Substitutions in a nanobody designed against a Bacteroidota helix-turn-helix protein

The target was a helix-turn-helix domain protein from Bacteroidota, or possibly one domain of it: MERIENNSDYYIALSKIESFIARGFDNLSVKETKELETLSLLVEQFETDKYPMPMQASITDVLQNIMHEKKMNKSQLSAFLEIPNSTLSSILNGKKKINMGIAKKLHSKLHIDGNLILETV

The starting binder was a nanobody (VHH): QVQLVESGGGLVQAGGSLRLSCAASGFTSGIRFVAWFRRAPGKEREFVAAILWRSGTTYYADSVKGRFTISRDHAKNTVSLQMNSLRPEDTAVYYCAALTFERSGDSGSEPDSYWGQGTRVTVSA

The predicted pose of the binder on its target:
């Protein structure tokens, strides 16, 4: 595989990576190990071009990762999202469910995948 | 050039939890993958879980999906394996492994693999 251009290519690459890892790093030929490196770089580039949001992450985990990566505290994030600081804190603590208005802001301002938002609310 | 040290193994009852840790030292900037493998007595080594170091993308063996969670901490150069809902068949020595690539160029680099010495996990009925 020379490029990842779509989700189908991406999942094929992930499947190949999993098969190599499962055999054990010490059981790969030099050629197979270099292929594993190439696939890992392609996957990382594709994920960098899209938001790196694992399917098992909660919306709280995603927001905490964004604050860490962008070096924002809760006050800075709430200001950026244009929501009250108390609303963001309640969402992060699991005390408040995300409504459609907040979901639209998460999607539009942070580019969080809409399917992830809908699956975690 | 990379040293891996596992910790967190022990004895636990079925249904219990343990958290394994793998601390990496040495040439850690070249790490691409970190993985957990396990070996039960008389059995072949089995893949458990893996993580892409930079992006955090995870892979799991079918036997542990939904029960185990792999994570990494770049600041501490550690990878953790949270093991929940443990079963007697999870009894094994757990090994941390890393796959590295040199920074000087992907096409010209020789990859290397490194293995820890293992940490024993025993799950009693």
């Amino acid at each position: 595989m020379e490029r990842i251009e779509n989700n189908s290519d991406y999942y094929i690459a992930l499947s190949k990576i999993e098969s190599f890892i499962a055999r054990g790093f010490d059981n790969l030929s030099v050629k197979e190990t270099k292929e594993l490196e190439t696939l890992s770089l392609l996957v990382e580039q594709f994920e960098t071009d899209k938001y790196p949001m694992p399917m098992q992450a909660s919306i709280t985990d995603v927001l905490q990762n964004i604050m860490h990566e962008k070096k924002m505290n809760k006050s800075q994030l709430s200001a950026f999202l244009e929501i009250p600081n108390s609303t963001l804190s309640s969402i992060l603590n699991g005390k408040k469910k995300i409504n459609m208005g907040i979901a639209k802001k998460l999607h539009s301002k942070l580019h969080i995948d809409g399917n992830l938002i809908l699956e975690t609310v | 050039q990379v040293q891996l040290v596992e910790s967190g193994g022990g004895l636990v009852q079925a249904g219990g939890s343990l958290r394994l840790s793998c601390a990496a030292s040495g040439f850690t900037s070249g790490i691409r993958f970190v993985a957990w493998f396990r070996r039960a007595p008389g059995k072949e080594r089995e893949f458990v879980a893996a993580i892409l170091w930079r992006s955090g993308t995870t892979y799991y063996a079918d036997s542990v999906k939904g029960r185990f969670t792999i994570s990494r901490d770049h600041a501490k150069n550690t990878v953790s394996l949270q093991m929940n809902s443990l079963r007697p068949e999870d009894t094994a020595v757990y090994y941390c492994a890393a796959l590295t690539f040199e920074r000087s160029g992907d096409s010209g680099s020789e990859p290397d693999s490194y293995w820890g010495q293992g940490t024993r996990v025993t799950v009693s009925a």

The site was largely helical. It combined a hydrophobic patch around target I17, I21, F25 and L36 with several acidic target residues: D26 in a loop, and E37, E44 and E47 along a helical face. Residues are numbered sequentially along each chain, not by an antibody scheme.

Every structure and binding effect described here was predicted by computer, not measured. Each variant was built on and compared with the reference, meaning the best design up to that point.

F101P, in CDR3, ranked about level with the starting design, which remained the reference. The phenylalanine had rested against target T33 and E37, while proline only grazed E37. Two new contacts may have offset that loss: binder L52 met target E44, and the backbone of binder E102 formed a hydrogen bond to target E37.

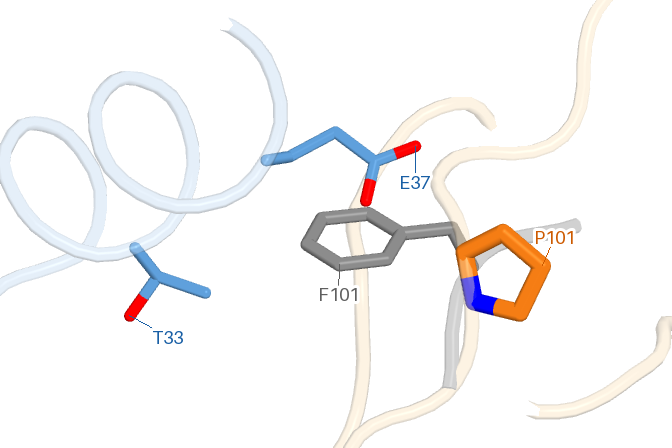
F101P beside target T33 and E37, with the old side chain in gray, the new one in orange and target residues in blue. In every panel, a dashed line is a polar contact in that particular model; the text follows the consensus of the predictions, so the two can differ.

T58I+A97L ranked worse and was dropped. Binder T58, in CDR2, had made no lasting contact, while A97, in CDR3, sat against target F25. Leucine may have been too bulky there, but the variant could not be placed reliably on the target, and neither substitution could be blamed alone.

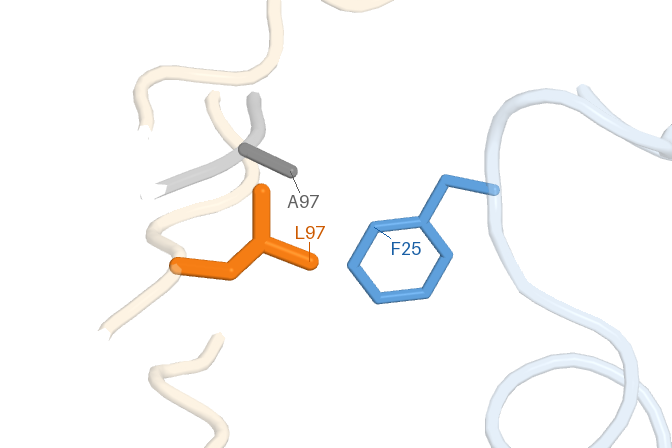
A97L beside target F25.

S107K, in CDR3, left the ranking essentially unchanged and was not kept. Serine had only brushed target K34, and lysine found no regular partner. Elsewhere, binder R32 gained a hydrogen bond to target S40 and binder R54 lost its packing against target E44, possibly an even trade.

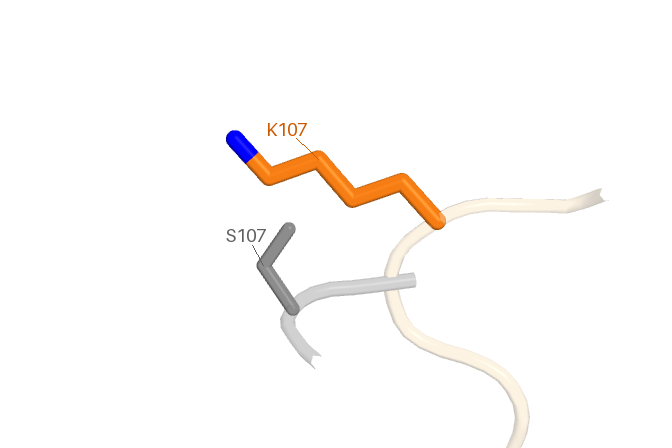
S107K, with the old binder overlaid on the new pose and no target residue near enough to draw.

S113D was computed to be favorable and became the reference. This CDR3 serine had scarcely reached target F25 and D26, whereas aspartate packed against both. Binder L52 also picked up contacts with target S40 and E44. Since the substitution put one acid beside another, the benefit more likely came from fit than from charge.

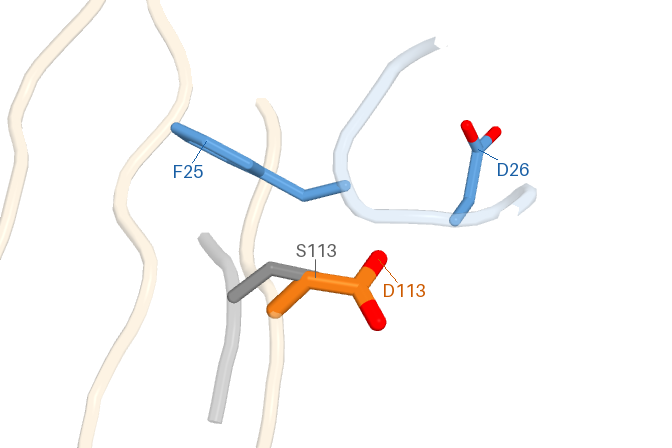
S113D beside target F25 and D26.

P111L ranked far worse than this new reference. The CDR3 proline had lain against target T33, and with leucine no dependable binding pose emerged. Proline is compact and restricts the backbone, so it may have held the loop in a shape that suited the helix.

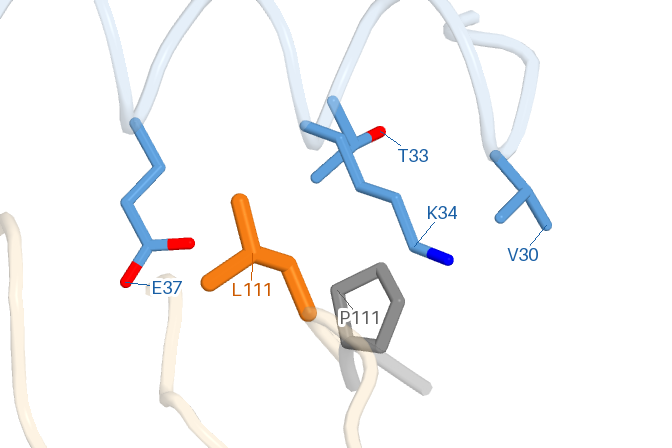
P111L, overlaid on the earlier design's pose, with target V30, T33, K34 and E37.

T57Q+F101L was computed to be strongly unfavorable. Binder T57, in CDR2, had formed a hydrogen bond to target E47, and binder F101 had covered target T33 and E37. The variant's placement was too uncertain to reveal new contacts. The longer glutamine may have missed the hydrogen bond, though the two effects could not be separated.

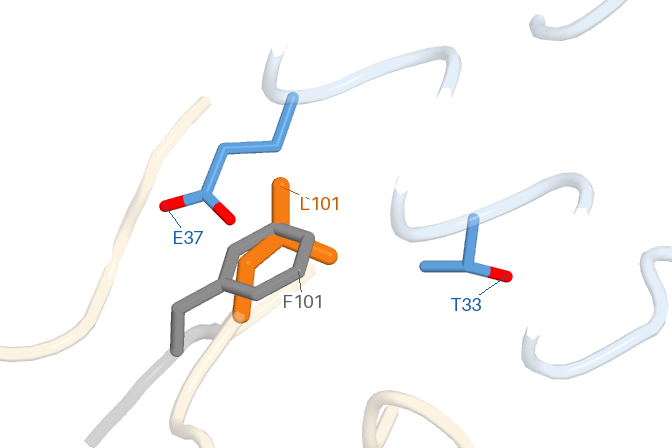
F101L, overlaid on the earlier design's pose, with target T33 and E37.

G108E, in CDR3, ranked worse. Glycine had made no consistent contact, and glutamate only skimmed target K34 despite their opposite charges. Meanwhile binder L52 lost its contacts with target S40 and E44. The loop may have needed glycine's flexibility.

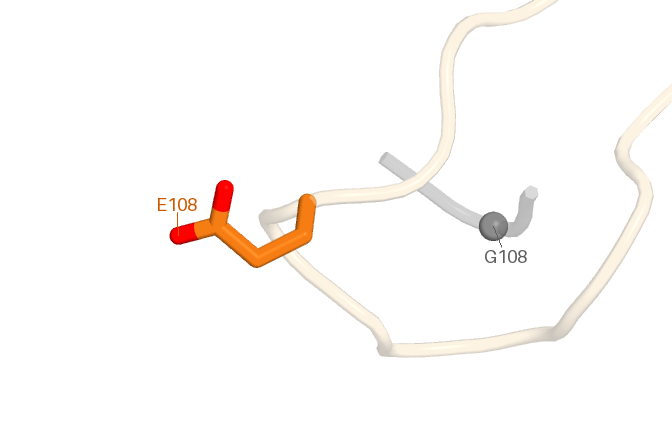
G108E, with the old binder overlaid on the new pose and no target residue near enough to draw.

S55T+F101P ranked better, and both substitutions joined S113D in the reference. In CDR2, S55 had packed against target E44. Threonine kept that contact and added packing and a hydrogen bond with target E47. Proline again gave up most of the contact made by F101, while binder E102 gained packing and a backbone hydrogen bond with target E37. Binder R32 gained a hydrogen bond to target S40, although binder L52 lost touch with that residue and binder L99 with target T33. F101P alone had been neutral on the starting design, which hinted that threonine mattered, but S55T was never tried by itself.

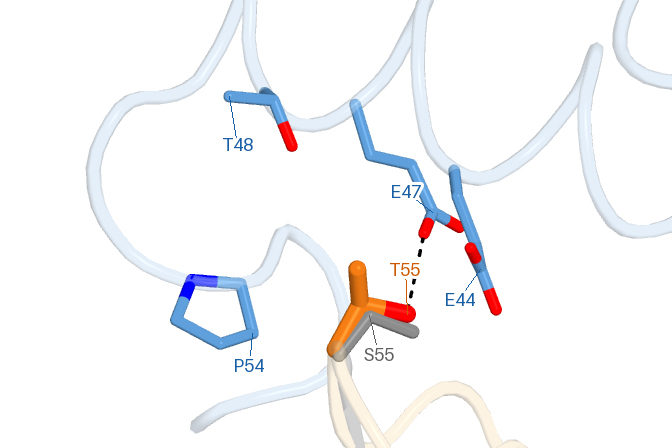
S55T, with the old binder overlaid on the new pose, beside target E44, E47, T48 and P54.

T57G was computed to be highly unfavorable. Removing the side chain erased its hydrogen bond to target E47 and left no stable contact at this position. Glycine may also have loosened CDR2. Together with the earlier variant containing T57Q, this suggested a preference for a short side chain bearing a hydroxyl.

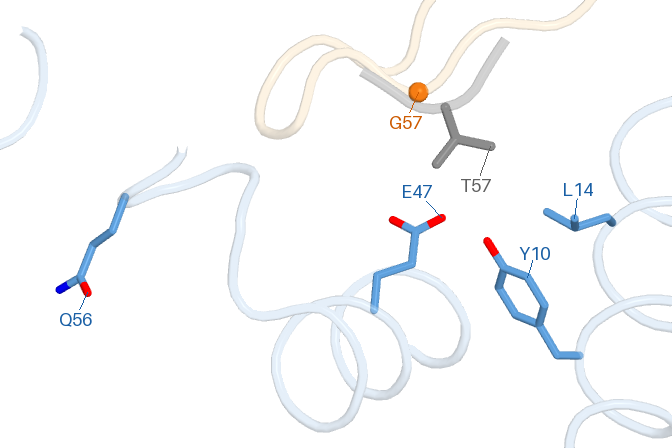
T57G with target Y10, L14, E47 and Q56.

T55I ranked worse. Isoleucine still lay against target E44 and E47 but had no hydroxyl to bond with E47. Packing was also lost between binder R32 and target S40, and between binder E102 and target E37. Because both side chains branch at the same carbon, the comparison suggested that threonine offered more than shape.

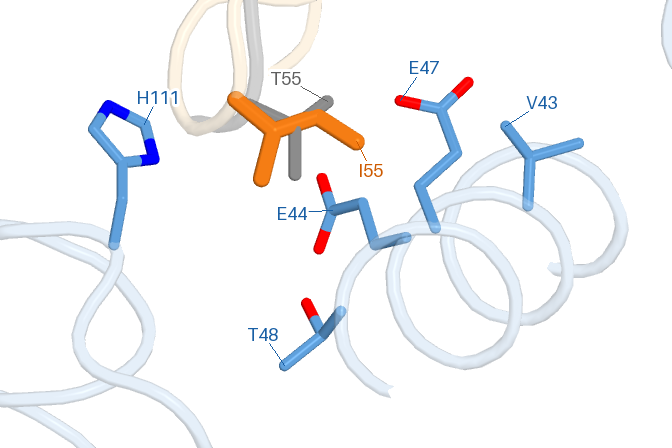
T55I, with the old binder overlaid on the new pose, beside target V43, E44, E47, T48 and H111.

R32Y+D113Y ranked far worse. In CDR1, R32 had formed salt bridges with target E37 and E44, a hydrogen bond to S40, and packing contacts with S40 and L41. Binder D113 had sat against target F25 and D26. The two tyrosines yielded no trustworthy pose, and lost positive charge, added bulk or both could have been responsible.

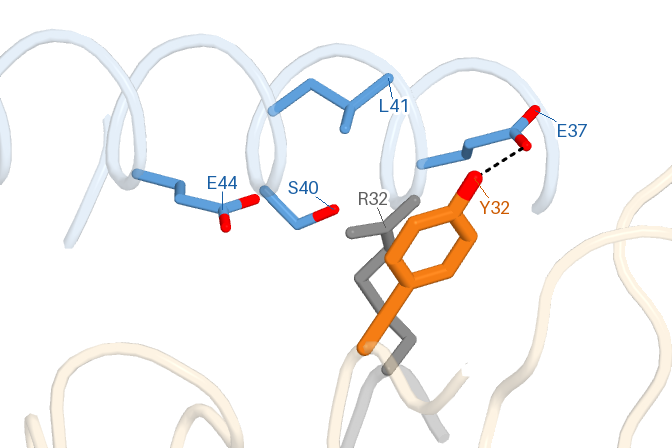
R32Y among target E37, S40, L41 and E44.

A98Q+P111N, both in CDR3, was computed to be very unfavorable. Binder A98 had made only glancing contact with target F25, while P111 had leaned on target T33 and E37. The complex could not be modelled with confidence. This echoed P111L, although the larger glutamine might also have done harm.

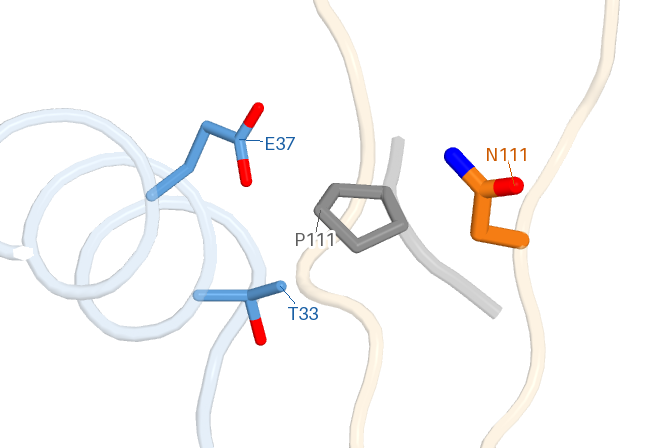
P111N, overlaid on the earlier design's pose, with target T33 and E37.

E102S ranked far better and was carried into the reference. The CDR3 glutamate had bonded to target E37 through its backbone, but it also packed against that residue, bringing two negative charges close. Serine kept the backbone hydrogen bond and added one from its side chain. Swapping repulsion for a hydrogen bond probably explained the gain, which came even though binder R32 lost its salt bridge to target E37.

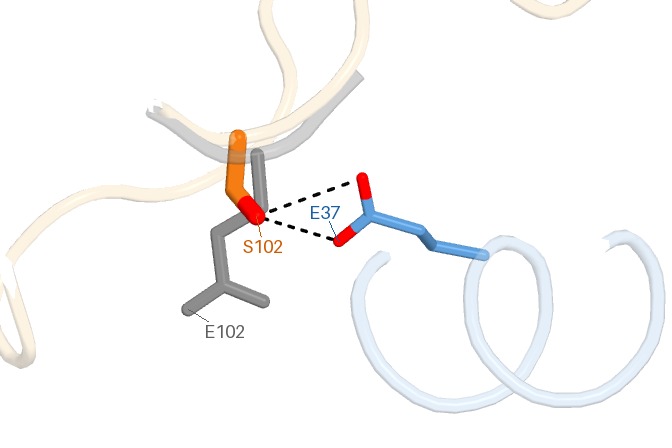
E102S, with the old binder overlaid on the new pose, beside target E37.

R32G was computed to be strongly unfavorable. Arginine had stretched along target E37, S40 and L41, with a hydrogen bond to S40 and a salt bridge to E44. Glycine had no side chain to do any of this, and the variant's position on the target became uncertain.

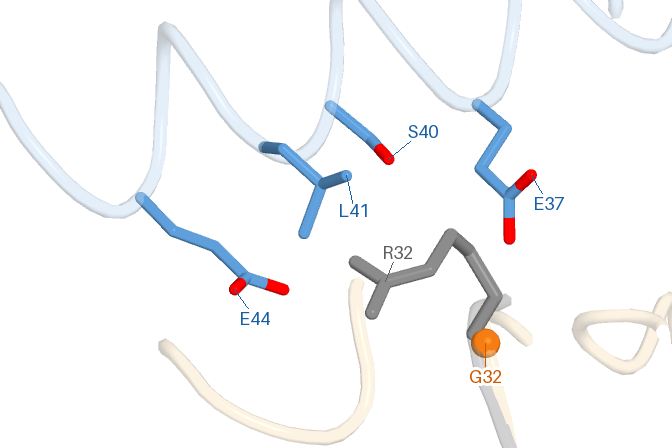
R32G, overlaid on the earlier design's pose, with target E37, S40, L41 and E44.

S109R, in CDR3, ranked far worse. Serine had been in marginal contact with target K34, and arginine held no steady partner. Repulsion from that lysine was possible, but the contacts did not explain so large a drop.

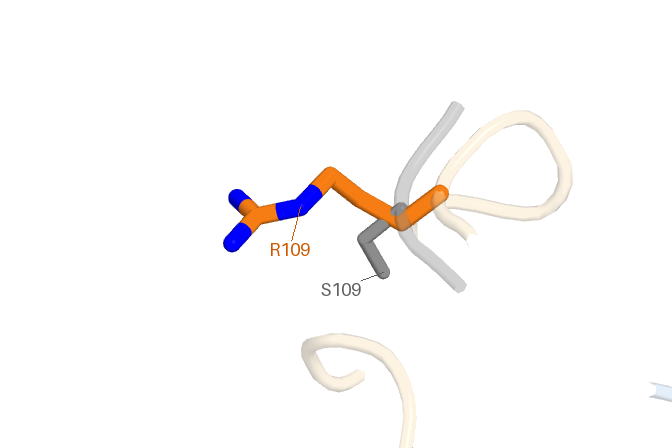
S109R, with no target residue near enough to draw.

The best design overall carried S55T+F101P+E102S+S113D. It ranked far better than the start and had a confidently predicted interface. Its sequence was: QVQLVESGGGLVQAGGSLRLSCAASGFTSGIRFVAWFRRAPGKEREFVAAILWRTGTTYYADSVKGRFTISRDHAKNTVSLQMNSLRPEDTAVYYCAALTPSRSGDSGSEPDDYWGQGTRVTVSA

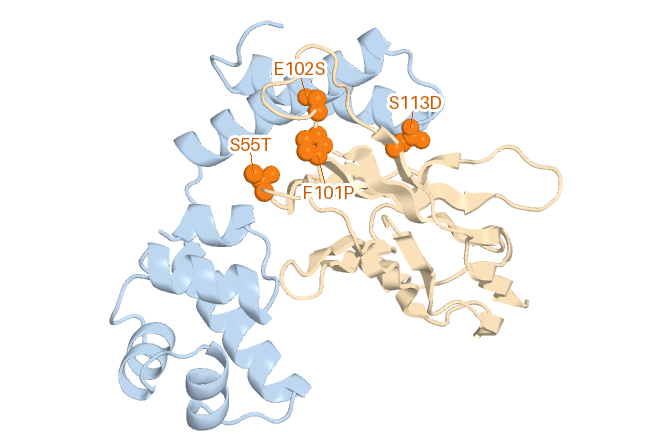
The whole final complex, with the target in pale blue, the binder in pale orange and side chains that differ from the start as orange spheres.

For this target, the predictions favored a binder that covered the hydrophobic patch and gave the helical glutamates polar partners. Binder F33, A35, F37, F47, A50, Y59, A97 and L99 covered the region around target I17, I21, F25 and L36, though most were never varied. At target D26, binder R45 supplied a salt bridge while D113 and W115 packed alongside. Along the acidic helix, the preferred binder residues were arginine at 32 for target S40 and E44, threonines at 55 and 57 for target E47, and a small, neutral serine at 102 for target E37. Proline at binder position 111 suited the surface at target T33 and E37, while position 101 could do without its aromatic ring.

The predictions argued against crowding target E37 with an acid, stripping the hydroxyls that faced target E47, or replacing binder R32 or P111. They also disfavored the long, charged side chains tried at binder positions 108 and 109 and, on the weaker evidence of paired substitutions, extra bulk at binder positions 97 and 98 beside target F25.